The target is an acyl carrier protein from Micromonosporaceae.

Target sequence: MSTDELLALIAAGIADVTGRPAPALTVDADLAALGLDSLQALELVAWAEERLRVRVPDEELATIRSIGDLSGVLAARLPAGTP

Starting binder sequence: SRPEKMRKLGPAIRYKRLFEAGKVNPEELLEHVERILREMAQAEGLDDVDYQFIKVLEEIYAGLTRVLN

Predicted complex (target, then binder):
Amino acid sequence: MSTDELLALIAAGIADVTGRPAPALTVDADLAALGLDSLQALELVAWAEERLRVRVPDEELATIRSIGDLSGVLAARLPAGTP
Amino acid sequence: SRPEKMRKLGPAIRYKRLFEAGKVNPEELLEHVERILREMAQAEGLDDVDYQFIKVLEEIYAGLTRVLN
Repeated sequence: MSTDELLALIAAGIADVTGRPAPALTVDADLAALGLDSLQALELVAWAEERLRVRVPDEELATIRSIGDLSGVLAARLPAGTP
Repeated sequence: SRPEKMRKLGPAIRYKRLFEAGKVNPEELLEHVERILREMAQAEGLDDVDYQFIKVLEEIYAGLTRVLN
């Protein structure tokens, strides 16, 4: 999965969680600046985990602040075998 | 819908676990949890998943008030 594809997925997740269309995402955008509180950020992670069929360990959840943080954590769980 | 409600319940449980581990700032969450609980107390048409979510948030709130006094 390409970085662009992962960002598009995250944008879809943000729209689902907030109920509003997400803007074009950049890796350095903070989730809080996009309107997500801490609980909504975890909802977004769960949304992505379900679609990608991955699980982010609890210890990595506390480190997620930006789109880049989220995409990096998810990408680390998507080895070459991801369909 | 119920799938959307289930997606909120899991994150709330994970958040409670992170809070118990000292990994989150309790002051940041207090206002948000209070607001959510107040809104759900006034909502209609709540189902079993909604009540489970409320219970998890109430447990977080109790922990937050104990820590923050």

All structures and binding changes described here are computed by a model, not measured.

## Mutant 1: position 32

Changing histidine 32 to isoleucine, in the binder's second helix, gives a better predicted binder. The histidine rests against target Asp37, whereas isoleucine also reaches target Leu39. Elsewhere, binder Tyr15 gains a hydrogen bond to target Ser38, and binder Arg35 a salt bridge to Asp37. A branched aliphatic side chain may let this region settle more snugly. This mutant becomes the reference, the best design so far and the basis for subsequent substitutions.

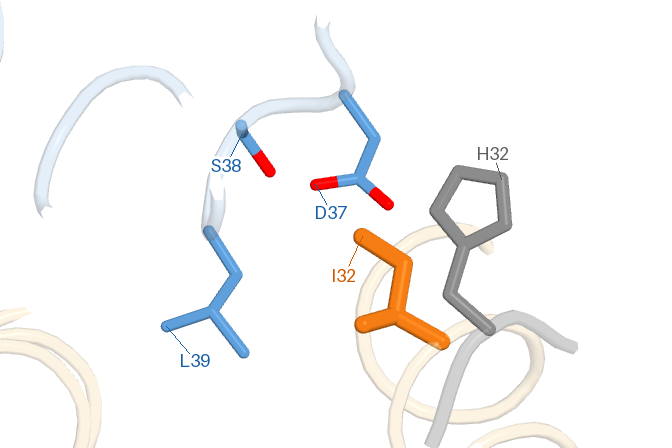
Histidine 32 (gray) to isoleucine (orange), with target Asp37, Ser38 and Leu39 in blue. Dashes in these pictures mark polar contacts in a single prediction; a bond that most other predictions lack is treated as absent in the text.

## Mutant 2: position 14

In the binder's first helix, arginine 14 to glutamine lowers predicted affinity sharply. The arginine forms salt bridges with target Glu49 and Asp58, hydrogen-bonds to the Val56 backbone and lies against Leu61, despite the like charge of target Arg55 nearby. With the shorter, neutral glutamine, the model finds no reliable binding arrangement, suggesting that arginine's charge and reach anchor the complex.

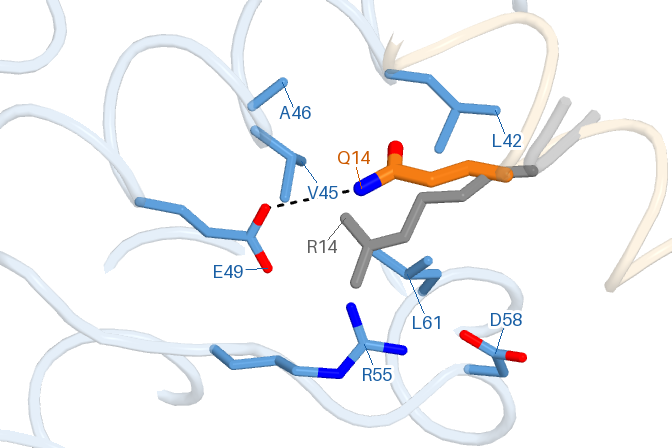
Arginine 14 to glutamine, near target Glu49, Arg55, Asp58 and Leu61.

## Mutant 3: position 18

With leucine 18 to valine, a turn further along, the binder is predicted to bind far more weakly. Leucine nestles against target Leu42 and Leu61, while valine only grazes Asp58, Leu61 and Ala62. Valine is also hydrophobic, but is probably too short to fill this space.

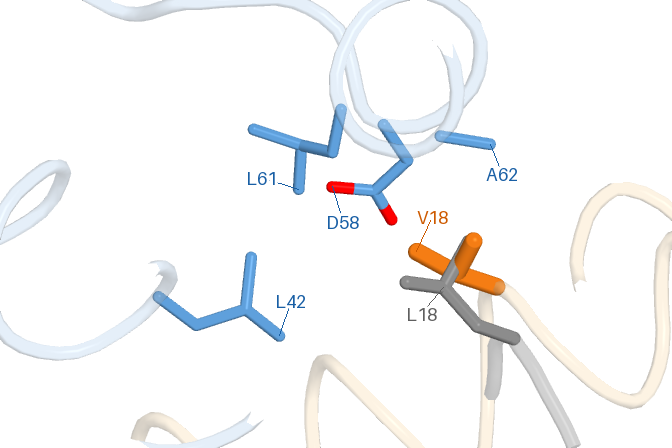
Leucine 18 to valine, with target Leu42, Asp58, Leu61 and Ala62.

## Mutant 4: position 32

Shortening binder isoleucine 32 to valine leaves predicted affinity about the same. Valine keeps the contact with target Asp37 but loses Leu39, so touching Leu39 is unlikely to be the main reason for isoleucine's advantage over histidine. The reference keeps Ile32.

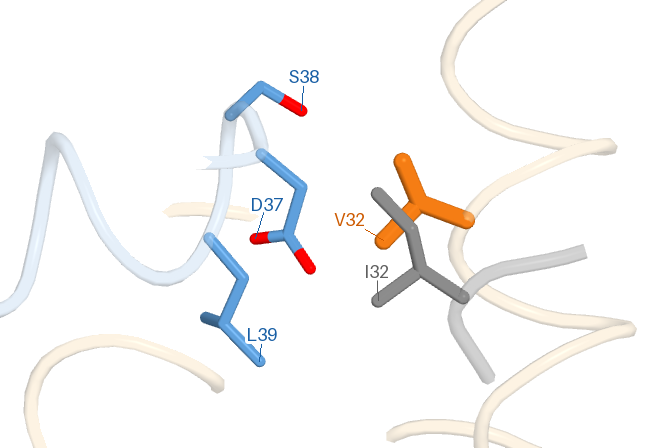
Isoleucine 32 to valine, beside target Asp37, Ser38 and Leu39.

## Mutant 5: position 32

Isoleucine 32 to phenylalanine makes a far poorer predicted binder. Where isoleucine fits against target Asp37 and Leu39, the mutant cannot be placed with confidence. Hydrophobicity alone seems insufficient: this site appears to prefer compact, branched side chains to the rings of histidine and phenylalanine.

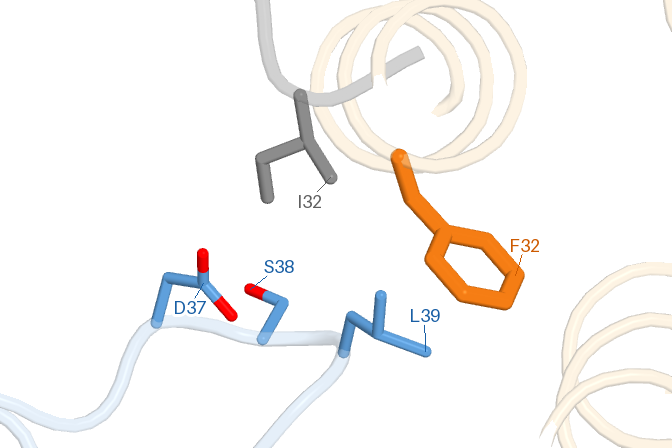
Isoleucine 32 to phenylalanine, beside target Asp37, Ser38 and Leu39.

## Mutant 6: position 7

Arginine 7 to methionine, early in the binder's first helix, has little effect on predicted binding. A salt bridge with target Asp16 gives way to nonpolar contact with target Ala46. Either the bridge contributes little or the new packing compensates for it. Arg7 stays.

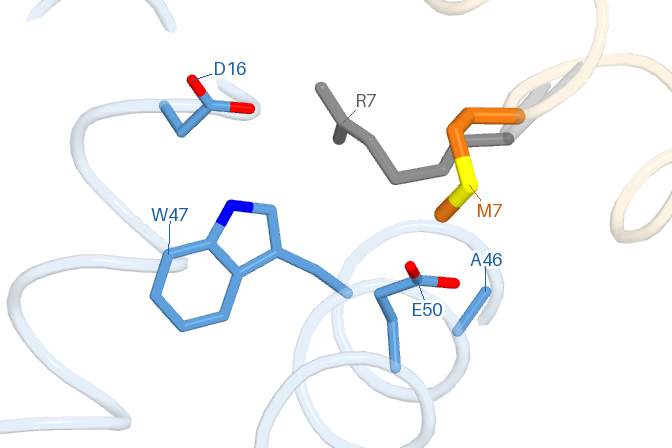
Arginine 7 to methionine, with target Asp16, Ala46, Trp47 and Glu50.

## Mutant 7: position 11

The mutant carrying proline 11 to asparagine, in the first helix, is predicted to bind worse. Proline sits against target Leu42, Glu43 and Ala46. Asparagine adds a hydrogen bond to the target's Leu39 backbone but loses Ala46, and binder Glu4 now approaches the similarly charged target Asp16. The new bond may not repay the cost of burying a polar amide.

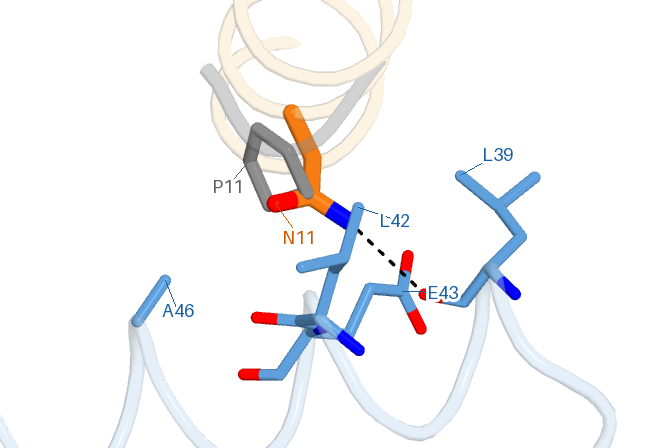
Proline 11 to asparagine, facing target Leu39, Leu42, Glu43 and Ala46.

## Mutant 8: position 14

Predicted affinity is far lower when binder arginine 14 changes to phenylalanine. No dependable complex emerges. An aromatic ring could in principle cover target Leu61, but it cannot pair with Glu49 and Asp58 or donate a hydrogen bond to Val56, so bulk seems a poor replacement for arginine's polar interactions.

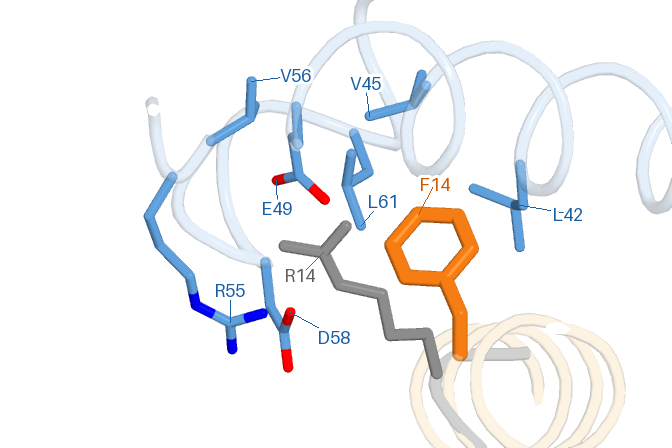
Arginine 14 to phenylalanine, overlaid on the reference pose near target Glu49, Val56, Asp58 and Leu61.

## Mutant 9: position 14

Changing arginine 14 to serine yields a much poorer predicted binder. Its position on the target is uncertain. Serine can form hydrogen bonds, but its small, uncharged side chain presumably cannot span target Glu49, Val56 and Asp58 as arginine does.

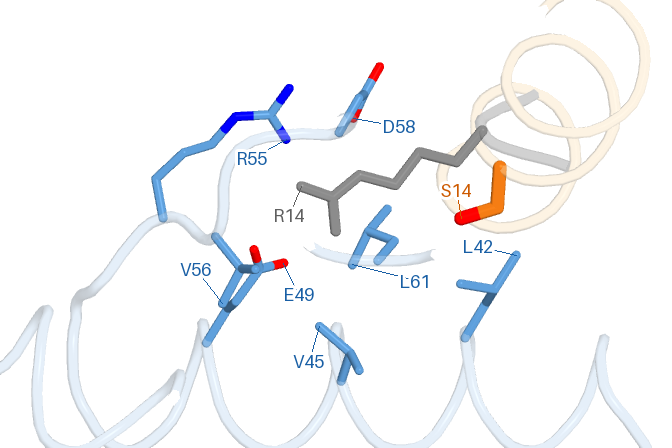
Arginine 14 to serine, overlaid on the reference pose near target Glu49, Val56 and Asp58.

## Mutant 10: position 17

With arginine 17 to asparagine, in the first helix, the binder is predicted to bind about as well as the reference. The arginine pairs with target Asp58 but also lies near the positive target Arg55, whereas asparagine makes no lasting contact. Attraction and repulsion may roughly cancel here. The substitution is not carried forward.

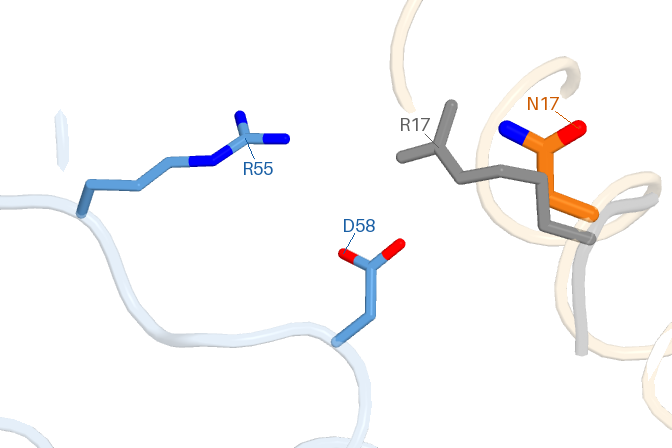
Arginine 17 to asparagine, with target Arg55 and Asp58.

## Mutant 11: position 23

Lysine 23 to tyrosine, in the loop after the binder's first helix, leaves predicted affinity essentially unchanged. Lysine merely brushes target Ala62, while tyrosine lies against both Glu59 and Ala62. Added contact evidently need not mean added predicted strength, and the reference retains Lys23.

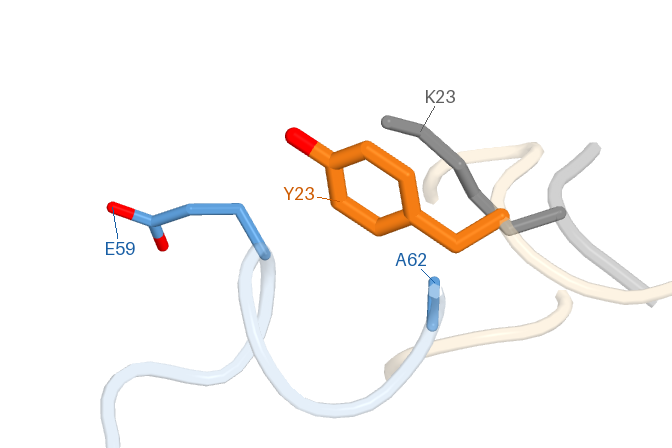
Lysine 23 to tyrosine, with target Glu59 and Ala62.

## Mutant 12: position 18

Changing binder leucine 18 to methionine lowers predicted affinity. Methionine keeps target Leu61 but trades Leu42 for Ala62. Binder Arg17 also ceases to lie near target Arg55, yet any relief is insufficient. Both methionine and valine lose Leu42, which suggests that leucine's shape is valuable for touching Leu42 and Leu61 together.

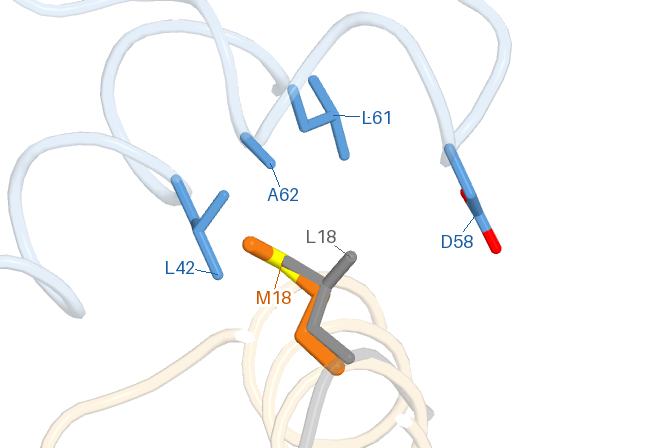
Leucine 18 to methionine, with target Leu42, Asp58, Leu61 and Ala62.

## Mutant 13: position 11

Proline 11 to methionine produces a mutant predicted to bind far worse. Methionine retains target Leu42 and Ala46 but loses Glu43. Binder Arg7 gains contact with Ala46, but it and binder Glu4 approach like charges on the target, Arg51 and Asp16 respectively, and binder Arg17 loses its salt bridge to Asp58. Such scattered changes suggest that the long side chain displaces the helix.

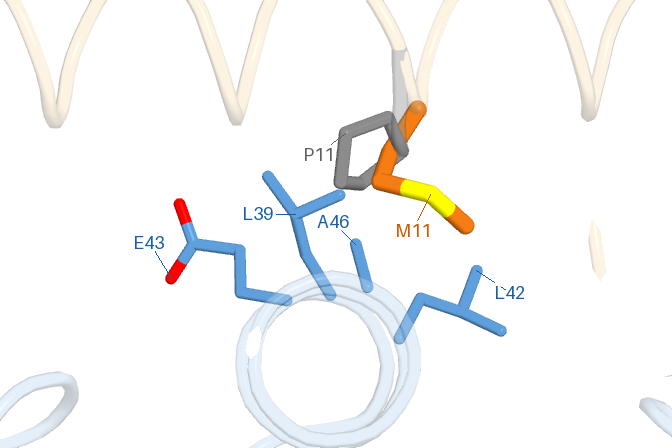
Proline 11 to methionine, facing target Leu39, Leu42, Glu43 and Ala46.

## Mutant 14: position 14

With arginine 14 to valine, the binder is predicted to bind much more weakly. The model settles on no trustworthy arrangement, and valine has nothing to offer target Glu49 or Asp58. Polar, aromatic and aliphatic replacements all fare badly, pointing to a need for arginine's long, positively charged side chain.

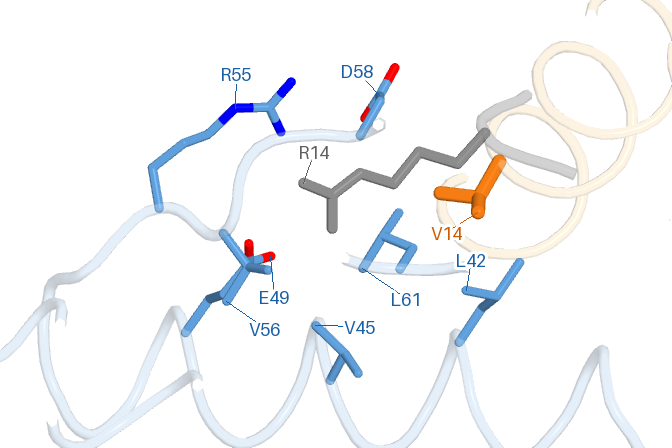
Arginine 14 to valine, overlaid on the reference pose near target Glu49, Val56 and Asp58.

## Mutant 15: position 15

Tyrosine 15 to leucine, in the first helix, gives a far better predicted binder. Tyrosine touches target Ser38, Leu39 and Leu42 and hydrogen-bonds to Ser38. Leucine keeps only Leu39 and Leu42, while binder Lys8 gains contact with target Glu43. The smaller aliphatic side chain probably fits this hydrophobic patch well enough to outweigh the lost hydrogen bond. The new reference carries Leu15 and Ile32.

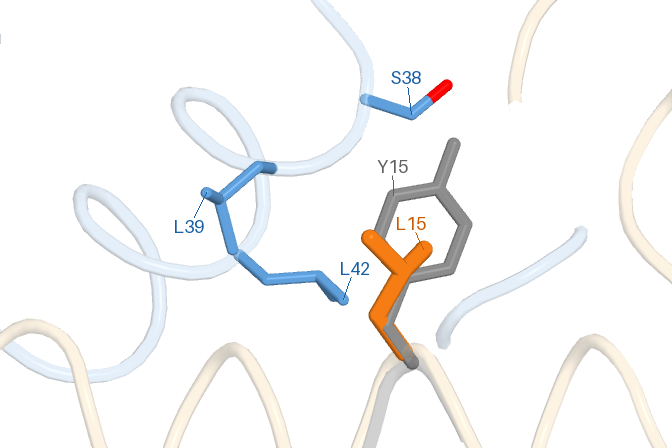
Tyrosine 15 to leucine, with target Ser38, Leu39 and Leu42.

## Mutant 16: position 15

Predicted affinity falls steeply on changing binder leucine 15 to glutamine. Leucine's packing against target Leu39 and Leu42 gives way to a complex that cannot be modelled reliably. Because glutamine is similar in size but polar, leucine's advantage seems to depend on its nonpolar character as well as its dimensions.

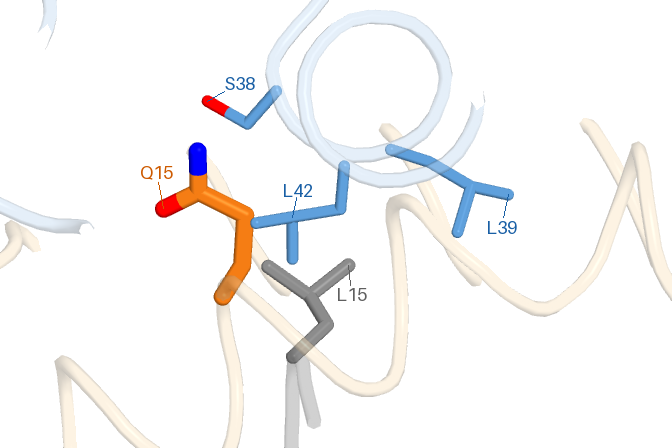
Leucine 15 to glutamine, overlaid on the reference pose near target Ser38, Leu39 and Leu42.

## Mutant 17: position 8

Lysine 8 to aspartate, in the binder's first helix, makes no appreciable difference to predicted binding. Lysine leans on target Glu43, whereas aspartate scarcely reaches Ala46. Tolerance of a charge reversal suggests that the Lys8 contact is not what makes Leu15 favorable. The reference is unchanged.

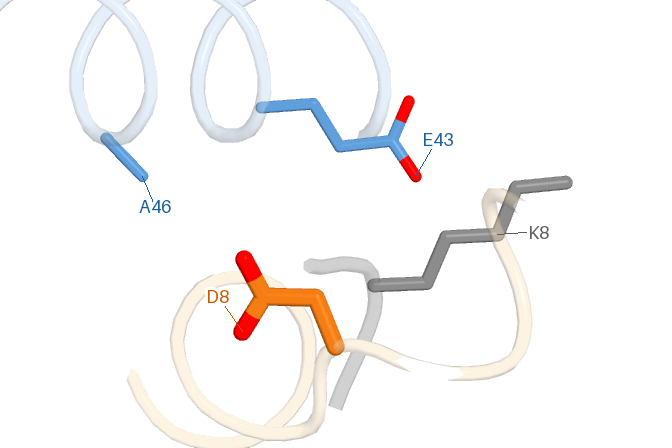
Lysine 8 to aspartate, with target Glu43 and Ala46.

## Mutant 18: position 53

In the third helix, phenylalanine 53 to tryptophan makes a poorer predicted binder. Phenylalanine presses against target Leu39, but tryptophan only skims it. The larger ring system may be unable to adopt the same orientation, so that more bulk yields less contact.

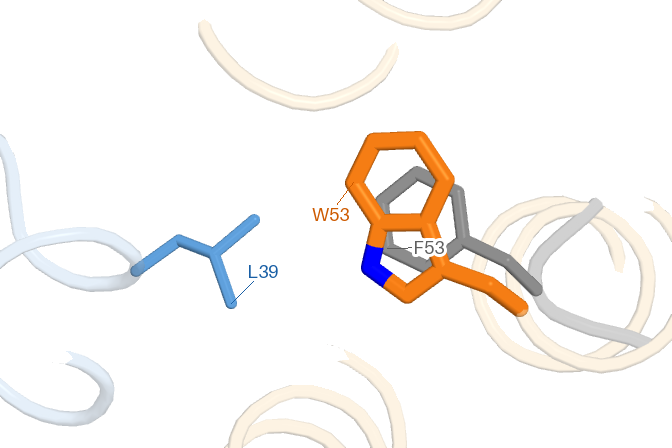
Phenylalanine 53 to tryptophan, beside target Leu39.

## Mutant 19: position 11

With proline 11 to alanine, the binder is predicted to bind more tightly. Both residues touch target Leu42 and Glu43, so their own contacts do not explain the gain. Binder Arg7 now rests on target Ala46 and Trp47, although binder Glu4 nears target Asp16 and binder Glu28 loses its hydrogen bond to target Ser38. Alanine is smaller than asparagine or methionine and suits a helix better than proline, which may allow closer seating. The substitution is kept.

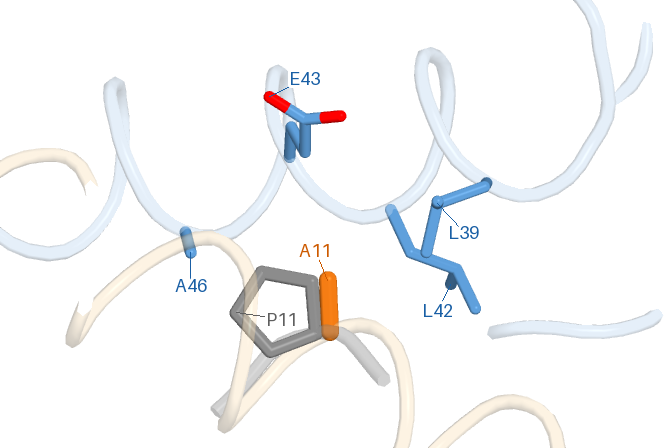
Proline 11 to alanine, facing target Leu39, Leu42, Glu43 and Ala46.

## What the target asks of a binder

The best design is mutant 19, which combines histidine 32 to isoleucine, tyrosine 15 to leucine and proline 11 to alanine. Its interface is modelled with confidence, and it is predicted to bind far better than the starting binder.

Final binder sequence: SRPEKMRKLGAAIRLKRLFEAGKVNPEELLEIVERILREMAQAEGLDDVDYQFIKVLEEIYAGLTRVLN

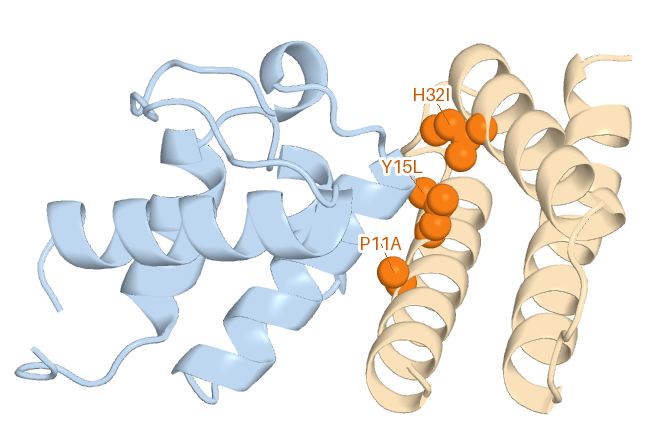
The final complex, with the target pale blue, the binder pale orange and the side chains that differ from the start as orange spheres.

The predictions favor an interface carried mainly by the binder's first helix. Arg14 supplies the charge and reach to engage target Glu49, Asp58 and the Val56 backbone. Binder Leu15 and Leu18 cover the target's hydrophobic Leu39, Leu42 and Leu61, and position 11 does best with a small, helix-forming alanine. From the other helices, the model prefers isoleucine or valine at 32, beside target Asp37, and phenylalanine over tryptophan at 53, against target Leu39.

Binder positions 7, 8, 17 and 23 each tolerate the one substitution tried. The predictions argue against replacing Arg14, placing a polar or aromatic side chain at 15, shortening or reshaping Leu18, and adding bulk at 11, 32 or 53.